# Designing a nanobody against a Candida SRR1-like protein

The target was an SRR1-like domain-containing protein from Candida.

Target sequence: MDYGQIIRTSKLFQDISLSLENIEISTIRCLALGSPSESKNARFQLALLIELQQLLDAEVSLYDPIFNEKDNEILKDFTIEKEFTSDSSKTLYFLPHASLELTEEVLNTNQPKYFLANDVIAHTDRLTKKKLADNYPTLSIIVHLLGENKVDDGFTRVSRKRFKEPVITYDIDSVYFDKVQISRYLHTNKNDAWGTSFTDLAYHYIS

Starting nanobody, numbered sequentially along the chain: DVQLVESGGGLVQPGGSLRLSCAASESIRGLLLLAWYRQGPGEQRELVAVISNLKRPAYADSVKGRFTISRDNAKNMVYLLMSNLRPEDTAVYYCNRVEKSPWGQGTQVTVSS

Backbone model:
């Protein structure tokens, strides 16, 4: 199976490339890639990383504590480093399957501006607003700011919640950004070739 | 908005060759991907070939080895050189940055004896 050919000719890759136009990216920092020796999903995520590297002519820094010896051999031509310091204005962060904990850590530590990762709304929708705010404060503010950008489509929405949620006070001044934009990619979950490799993948612009 | 205008289509015999051109109204240097698509009679539009700003091409399996996409950033042109044409290559060919609207008028290629 030619993973790169599938990525290069995909709607997903075309849509991602459009989101990244006119942005000067010199480095891609990839976390939570998974194990390409153990996982087909990780092999597709690696293929996307390689195609992004070539598209942007960027240096790649990656790390995942799950990498085994076979993974280190597969990835030997890349820089594998746990510690990373970046100019966030020139770095694309690619986190294809990060936990909420890792995502919150990256937001606080690296302060990404260009963030290709799981759709933060979809990724957090199982948590109440209070639990999200308590456990993942920076993510909660991102989700809050995205909620204020509701699209008026003319339909009445019906809440399915049976109980009141507490009023949450969001400390916007505590974070490095004051707005977030999201670009969602259609049909990421319906591609028969890569299955669930890019479930909910979205591009976030955090500024 | 970059406007993309297709040209160079026509009637060719099976086994023949044809070169399609796509002229851009503005600089294409900042456009990361440019592509040719085609839509045959009664069919959905499909990707034919794509080329990056660094001139790396990729092709649909159905045309690999027969078609060559190229990109001239200085002239703001994208080309599709089609060789060993077959009747199933008959379609309207479109140039675009992404597989969605707006589409140009396209250029008709008809492969028929």
């Amino acid at each position: 199976m030619d993973y790169g050919q599938i990525i290069r000719t995909s709607k997903l890759f075309q849509d991602i490339s459009l989101s990244l136009e006119n942005i000067e990216i010199s480095t891609i920092r990839c976390l939570a890639l998974g194990s390409p020796s153990e996982s087909k999903n990780a092999r597709f995520q690696l293929a996307l990383l390689i195609e992004l590297q070539q598209l942007l002519d960027a240096e790649v820094s990656l790390y995942d504590p799950i990498f085994n010896e076979k993974d280190n051999e597969i990835l030997k031509d890349f820089t594998i480093e746990k510690e990373f310091t970046s100019d966030s204005s020139k770095t694309l962060y690619f986190l294809p399957h990060a936990s909420l904990e890792l995502t919150e850590e990256v937001l606080n530590t690296n302060q990404p501006k260009y963030f290709l990762a799981n759709d933060v709304i979809a990724h957090t929708d199982r948590l109440t607003k209070k639990k999200l705010a308590d456990n993942y404060p920076t993510l909660s503010i991102i989700v809050h700011l995205l909620g204020e950008n509701k699209v008026d489509d003319g339909f009445t929405r019906v809440s399915r919640k049976r109980f009141k949620e507490p009023v949450i006070t969001y400390d916007i001044d505590s974070v490095y950004f004051d707005k977030v934009q999201i670009s969602r990619y259609l049909h990421t979950n319906k591609n028969d070739a890569w299955g669930t490799s890019f479930t909910d993948l979205a591009y976030h612009y955090i500024s | 908005d970059v406007q993309l205008v297709e040209s160079g289509g026509g009637l060719v015999q099976p086994g023949g060759s044809l070169r399609l051109s796509c002229a851009a109204s503005e600089s294409i240097r900042g456009l990361l991907l440019l592509a040719w698509y085609r839509q045959g009679p009664g069919e959905q539009r499909e990707l034919v070939a794509v080329i990056s700003n660094l001139k790396r091409p990729a092709y649909a399996d159905s045309v690999k080895g027969r078609f060559t996409i190229s990109r001239d950033n200085a002239k703001n042109m994208v080309y599709l050189l089609m060789s060993n044409l077959r009747p199933e290559d008959t379609a309207v060919y479109y140039c675009n940055r992404v597989e969605k609207s707006p589409w140009g008028q396209g250029t008709q290629v008809t492969v028929s004896s």

All structures and binding effects described here were predicted by computation, not measured.

## Step 1: Leu33Arg and Tyr59Lys

The binder changes Leu33Arg in CDR1 and Tyr59Lys in CDR2 were predicted to weaken binding greatly. Leu33 had rested against the target's helical residues Phe13, Gln14, Ser17 and Leu55, while Tyr59 had a backbone hydrogen bond with target Gln5. The variant could not be placed reliably. A charge may suit Leu33's partly hydrophobic site poorly, and the starting design remained the current lead.

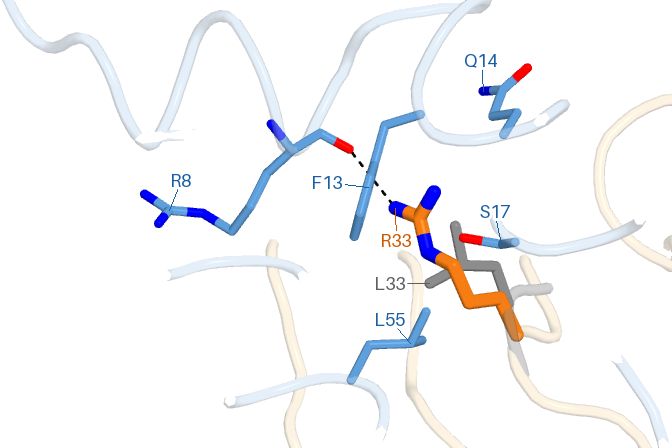
Leu33Arg near target Arg8, Phe13, Gln14, Ser17 and Leu55, with the old side chain gray, the new one orange and target residues blue. Only one of the repeated predictions is pictured each time, with dashes for its possible hydrogen bonds; the text follows the consensus of the predictions, so the two can differ.

## Step 2: Val50Trp and Arg56Leu

Together, Val50Trp and Arg56Leu, both in CDR2, scored far below the current lead. Val50 had grazed target Arg8, and Arg56 had leaned on target Gln54. No dependable binding arrangement emerged. The bulky tryptophan may have crowded the interface, or leucine may have been a poor partner for polar surroundings.

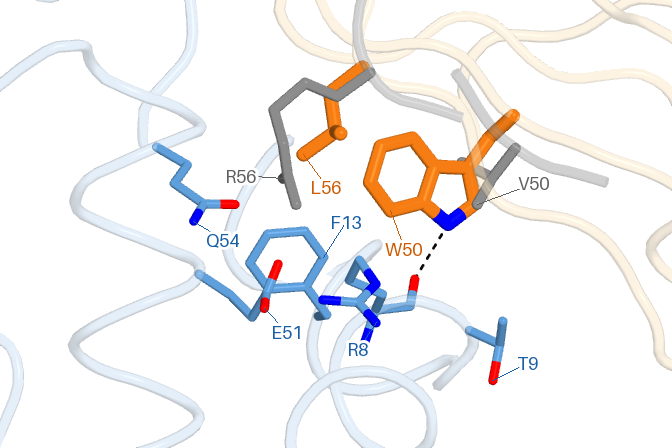
Arg56Leu and Val50Trp near target Arg8, Thr9, Glu51 and Gln54.

## Step 3: Arg56Gln and Ala58Gly

The calculation disfavored Arg56Gln with Ala58Gly in CDR2. Gln56 lay against target Arg8 instead of Gln54. Ala58 had sat against Arg8, but glycine only brushed it and the target's Gln5 and Thr9. Binder Val50 gained contact with Arg8, which apparently did not compensate.

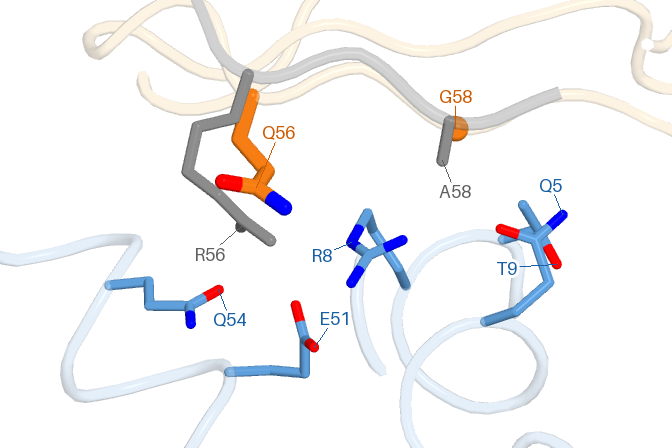
Arg56Gln and Ala58Gly near target Gln5, Arg8, Glu51 and Gln54.

## Step 4: Gly30Arg and Leu31Ala

With Gly30Arg and Leu31Ala in CDR1, the nanobody was predicted to bind much more weakly. Arg30, like glycine, only skimmed target Glu21 and Asn22, forming no salt bridge. Shortening Leu31 removed most of its contact with Glu21, a possible cost despite a new contact between binder Lys100 and target Leu18.

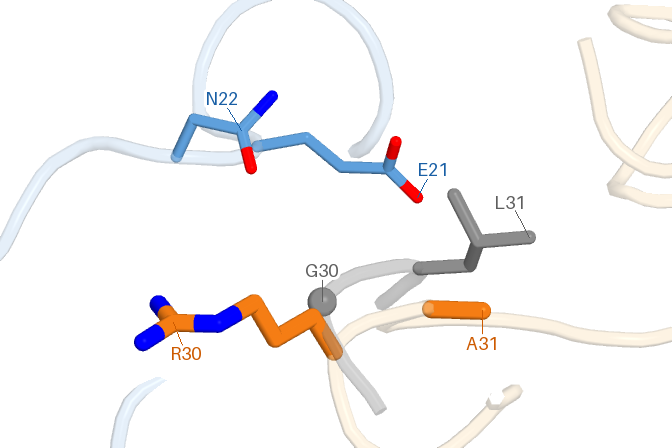
Gly30Arg and Leu31Ala near target Glu21 and Asn22.

## Step 5: Leu32Val and Leu33Ala

Leu32Val combined with Leu33Ala was strongly disfavored by the calculation. Leu32 had nestled against the target's Ser17, Leu20, Glu21 and Leu55, with a backbone hydrogen bond to Glu21. The variant's position on the target was uncertain. Shrinking both neighboring leucines probably left too little nonpolar surface to cover this patch.

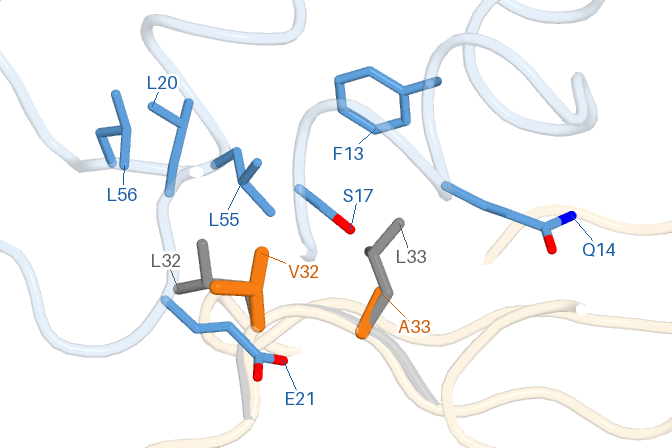
Leu32Val and Leu33Ala, overlaid on the earlier design's pose, near target Phe13, Ser17, Leu20, Glu21 and Leu55.

## Step 6: Leu33Pro and Leu54Ile

A large loss of binding was predicted for Leu33Pro with Leu54Ile. Binder Leu54, in CDR2, had rested on the target's loop residue Asp57, but the variant gave no trustworthy complex to compare. Proline constrains the backbone and lacks leucine's reach toward target Phe13, which may have mattered.

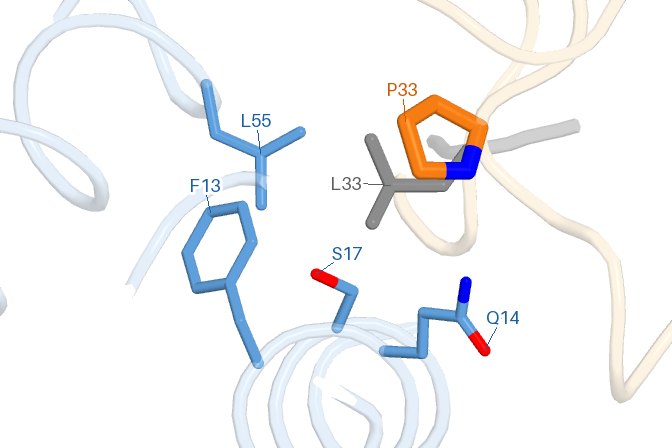
Leu33Pro near target Phe13, Gln14, Ser17 and Leu55.

## Step 7: Gly30Val and Arg56Asn

Gly30Val and Arg56Asn scored far below the current lead. Val30 stayed at the fringe of target Glu21 and Asn22, and the short Asn56 scarcely reached target Gln54. Binder Leu54 now met Gln54, and binder Glu99 and Lys100 formed salt bridges with target Lys11 and Asp15, respectively. Added salt bridges thus did not guarantee a better prediction.

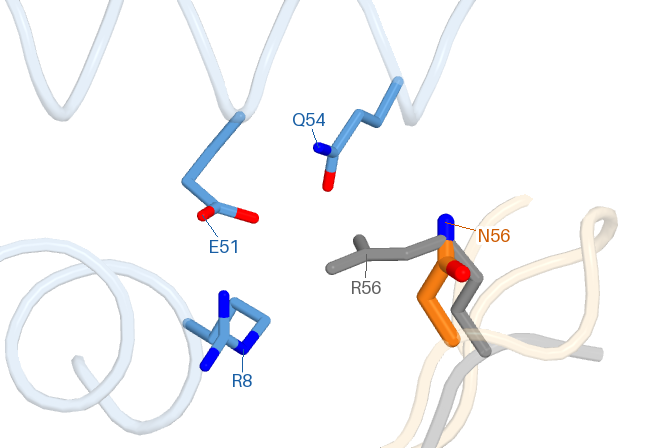
Arg56Asn near target Arg8, Glu51 and Gln54.

## Step 8: Asn53Ser and Leu54Val

The CDR2 pair Asn53Ser and Leu54Val was predicted to weaken binding. Ser53 kept asparagine's faint contact with target Leu55. Val54 lost target Asp57 and only grazed Gln54, suggesting that it was too short, although binder Lys100 gained a salt bridge with target Asp15.

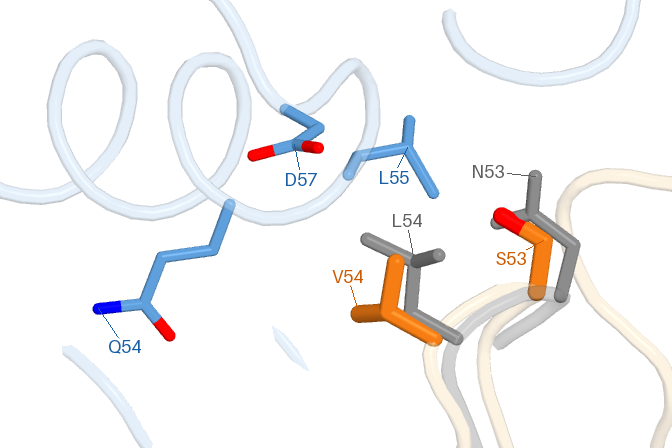
Leu54Val and Asn53Ser near target Gln54, Leu55 and Asp57.

## Step 9: Asn53Thr and Arg56Gly

The calculation heavily disfavored Asn53Thr with Arg56Gly. The variant had no well-defined placement. Asn53 had been only marginally in contact with target Leu55, so removing the Arg56 side chain from target Gln54, and perhaps loosening CDR2, seemed the likelier cause.

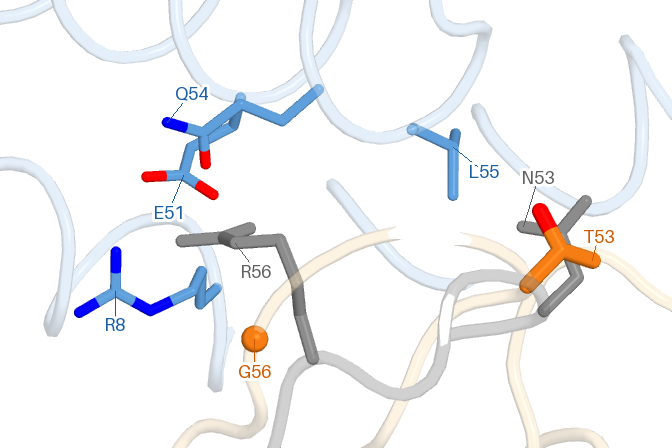
Arg56Gly and Asn53Thr near target Arg8, Glu51, Gln54 and Leu55.

## Step 10: Val50Phe and Tyr59Pro

A nanobody carrying Val50Phe and Tyr59Pro was predicted to bind far more weakly. Its docking was unresolved. Phenylalanine may have been too large near target Arg8, while proline, lacking an amide hydrogen, could have disrupted the backbone hydrogen bond with target Gln5.

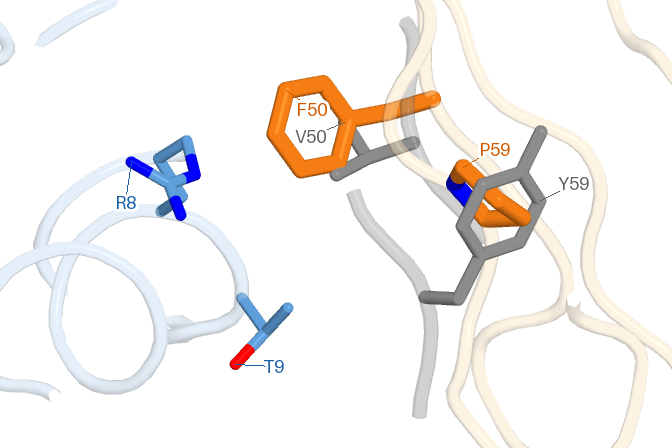
Val50Phe and Tyr59Pro near target Arg8 and Thr9.

## Step 11: Leu33Tyr and Ala58Thr

Leu33Tyr with Ala58Thr scored far below the current lead. Both changes enlarged side chains already touching the target, Leu33 at Phe13 and Leu55, and Ala58 at Arg8. Either site may have lacked room, but the modelled complex was too uncertain to tell.

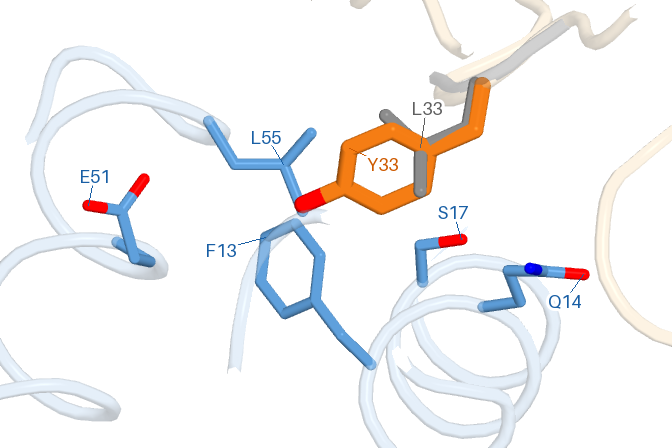
Leu33Tyr, overlaid on the earlier design's pose, near target Phe13, Gln14, Ser17, Glu51 and Leu55.

## Step 12: Leu33Gly and Val98Thr

Leu33Gly, paired with Val98Thr in CDR3, was predicted to weaken binding sharply. Val98 had lightly touched target Gln14, Asp15 and Leu18, and the variant found no convincing fit. Glycine offered nothing to fill Leu33's site. Charged, small, cyclic and aromatic replacements there had all fared badly, though always alongside another change.

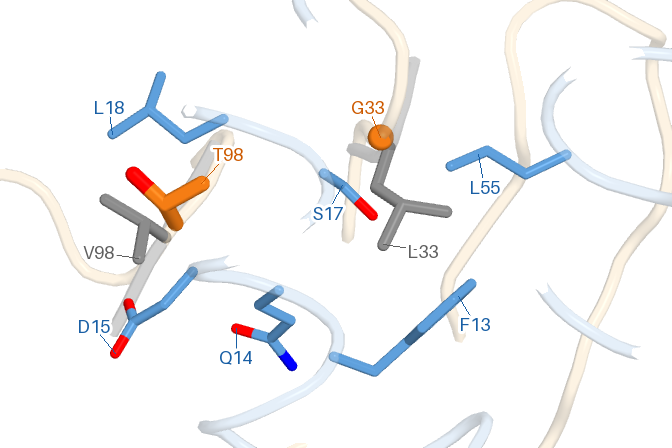
Leu33Gly and Val98Thr near target Phe13, Gln14, Leu18 and Leu55.

## Step 13: Leu31Ile and Val50Pro

Leu31Ile and Val50Pro were strongly disfavored by the calculation. Ile31 retained little contact with target Glu21, and Pro50, like valine, just brushed target Arg8. The salt bridges seen in step 7 reappeared. These contacts hardly explained so large a drop; proline may have strained the strand leading into the CDR2 loop.

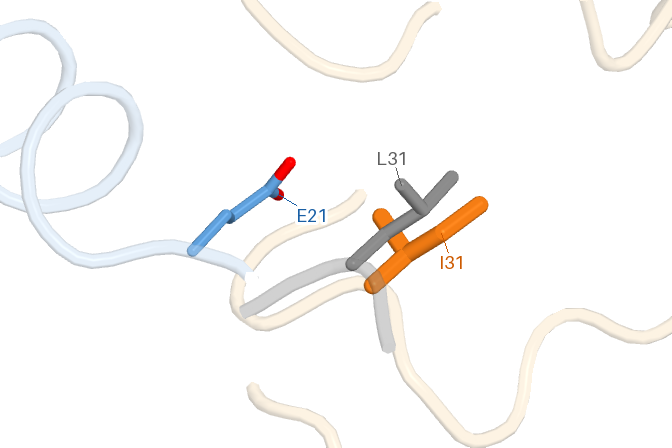
Leu31Ile near target Glu21.

## Step 14: Arg29Ser and Leu54Arg

Arg29Ser in CDR1 with Leu54Arg in CDR2 was predicted to strengthen binding. Neither residue at position 29 had a lasting target contact. Arg54 kept leucine's contact with target Asp57 and added a salt bridge to it. Matching a long, positive side chain to that carboxylate was the likely benefit, although it was not tested alone. Both changes entered the current lead.

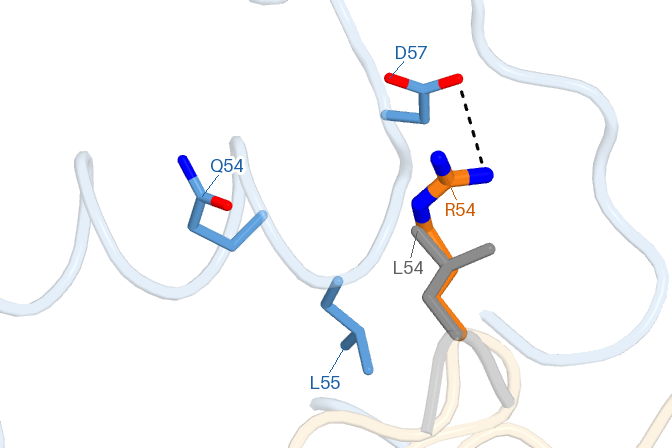
Leu54Arg near target Gln54, Leu55 and Asp57.

## Step 15: Leu31Phe and Asn53Val

Adding Leu31Phe and Asn53Val gave a design that scored above the current lead. Phe31 touched target Glu21 less than leucine had, and Val53 remained at the edge of target Leu55. The contacts did not explain the gain, but they showed that close contact between position 31 and Glu21 was dispensable here. Both changes were carried forward.

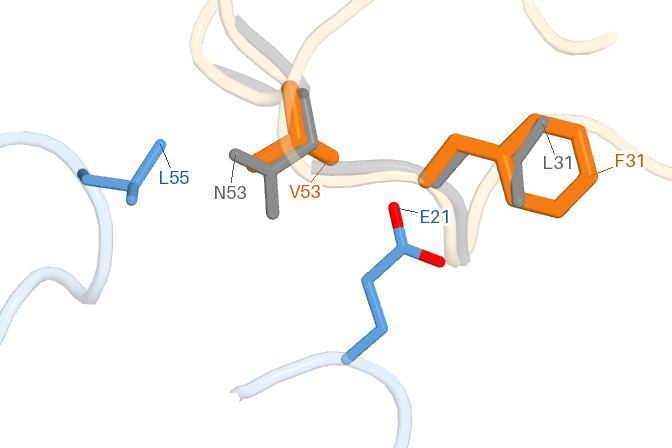
Leu31Phe and Asn53Val near target Glu21 and Leu55.

## Step 16: Gly30Asp and Arg56Leu

Gly30Asp with Arg56Leu was predicted to bind much more weakly. In the current lead, Arg56 formed a salt bridge with target Glu51 and a hydrogen bond with Gln54, despite lying against the like-charged Arg8. Leucine kept only nonpolar contact with Gln54, and binder Glu99 lost its backbone hydrogen bond to target Gln14. Asp30 remained peripheral but brought a negative charge near target Glu21. Either change could have contributed, and neither was kept.

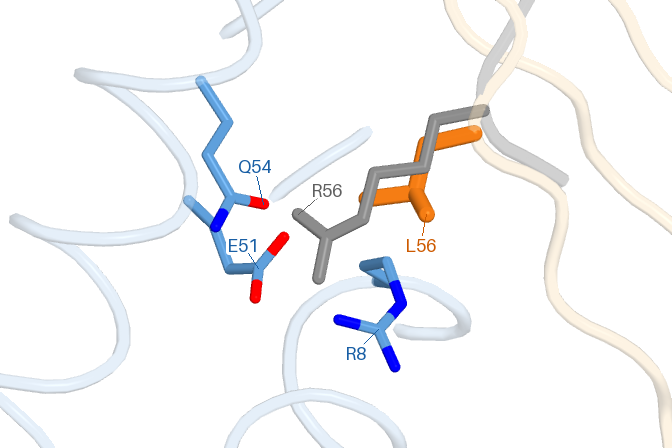
Arg56Leu near target Arg8, Glu51 and Gln54.

## Step 17: Leu34Met and Val98Ala

The calculation favored Leu34Met in CDR1 with Val98Ala in CDR3. Position 34 had no steady target contact before or after. Ala98 kept the contacts that valine now made with target Gln14 and Leu18, and added backbone hydrogen bonds with Lys11 and Gln14. Binder Lys100 gave up a salt bridge with target Asp15 and settled against Leu18, while binder Glu99 lost its backbone bond to Gln14. The smaller alanine may have let CDR3 approach the helix more closely. This variant became the current lead.

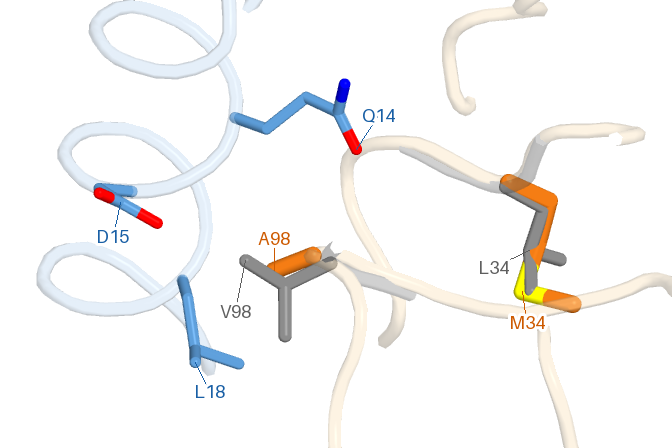
Val98Ala and Leu34Met near target Gln14, Asp15 and Leu18.

## Step 18: Phe31Trp and Leu32Ile

Phe31Trp and Leu32Ile together scored far below the current lead. Trp31, like phenylalanine, only grazed target Glu21, and Ile32 preserved leucine's contacts, including the backbone hydrogen bond. Binder Ala98, however, lost its backbone bond to target Gln14. The altered shape of CDR1 may have shifted the fit, but the contacts explained little of the drop.

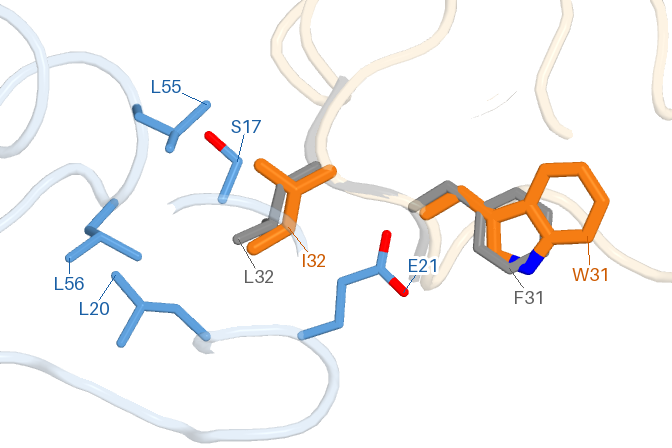
Leu32Ile and Phe31Trp near target Ser17, Leu20, Glu21 and Leu55.

## The resulting design

The best design came from step 17 and carried Arg29Ser, Leu31Phe, Leu34Met, Asn53Val, Leu54Arg and Val98Ala. It scored far above the starting nanobody, with a confidently predicted interface.

Final sequence: DVQLVESGGGLVQPGGSLRLSCAASESISGFLLMAWYRQGPGEQRELVAVISVRKRPAYADSVKGRFTISRDNAKNMVYLLMSNLRPEDTAVYYCNRAEKSPWGQGTQVTVSS

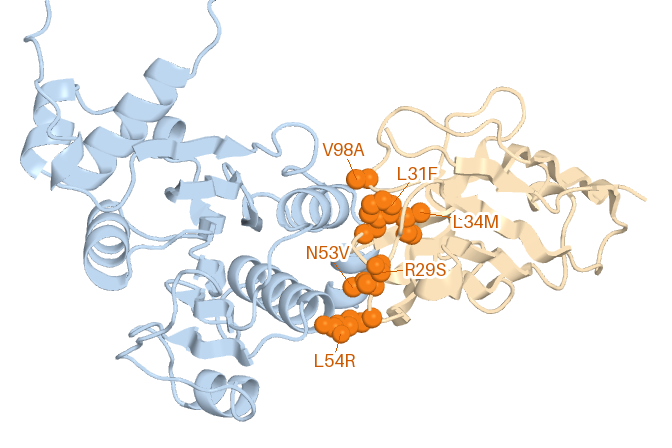
The whole final complex, with the target pale blue, the binder pale orange and side chains that differ from the start as orange spheres.

## What this target wants from a binder

The predictions favored leucines at binder positions 32 and 33, covering the helical patch around target Phe13, Ser17, Leu20 and Leu55. They also favored long, positive side chains facing acidic residues: binder Arg54 at target Asp57, and binder Arg56 at target Glu51 and Gln54. At position 98, they favored a small alanine whose backbone bonded with target Lys11 and Gln14. Phe31 and Val53 accompanied a gain without a clear contact explanation.

Other binder residues completed the modelled interface: Arg97 paired with target Glu21, framework Tyr37 and Leu47 met Gln14 and Thr9, Ala58 and Tyr59 met Arg8 and Gln5, and Glu99 and Lys100 rested on Lys11 and Leu18.

The calculations argued against replacing Leu32, Leu33, Arg56 or Gly30, against short side chains at position 54, and against aromatic residues or proline at position 50. Because every change was tested in a pair, these preferences remained inferences, best supported where several different replacements fared alike.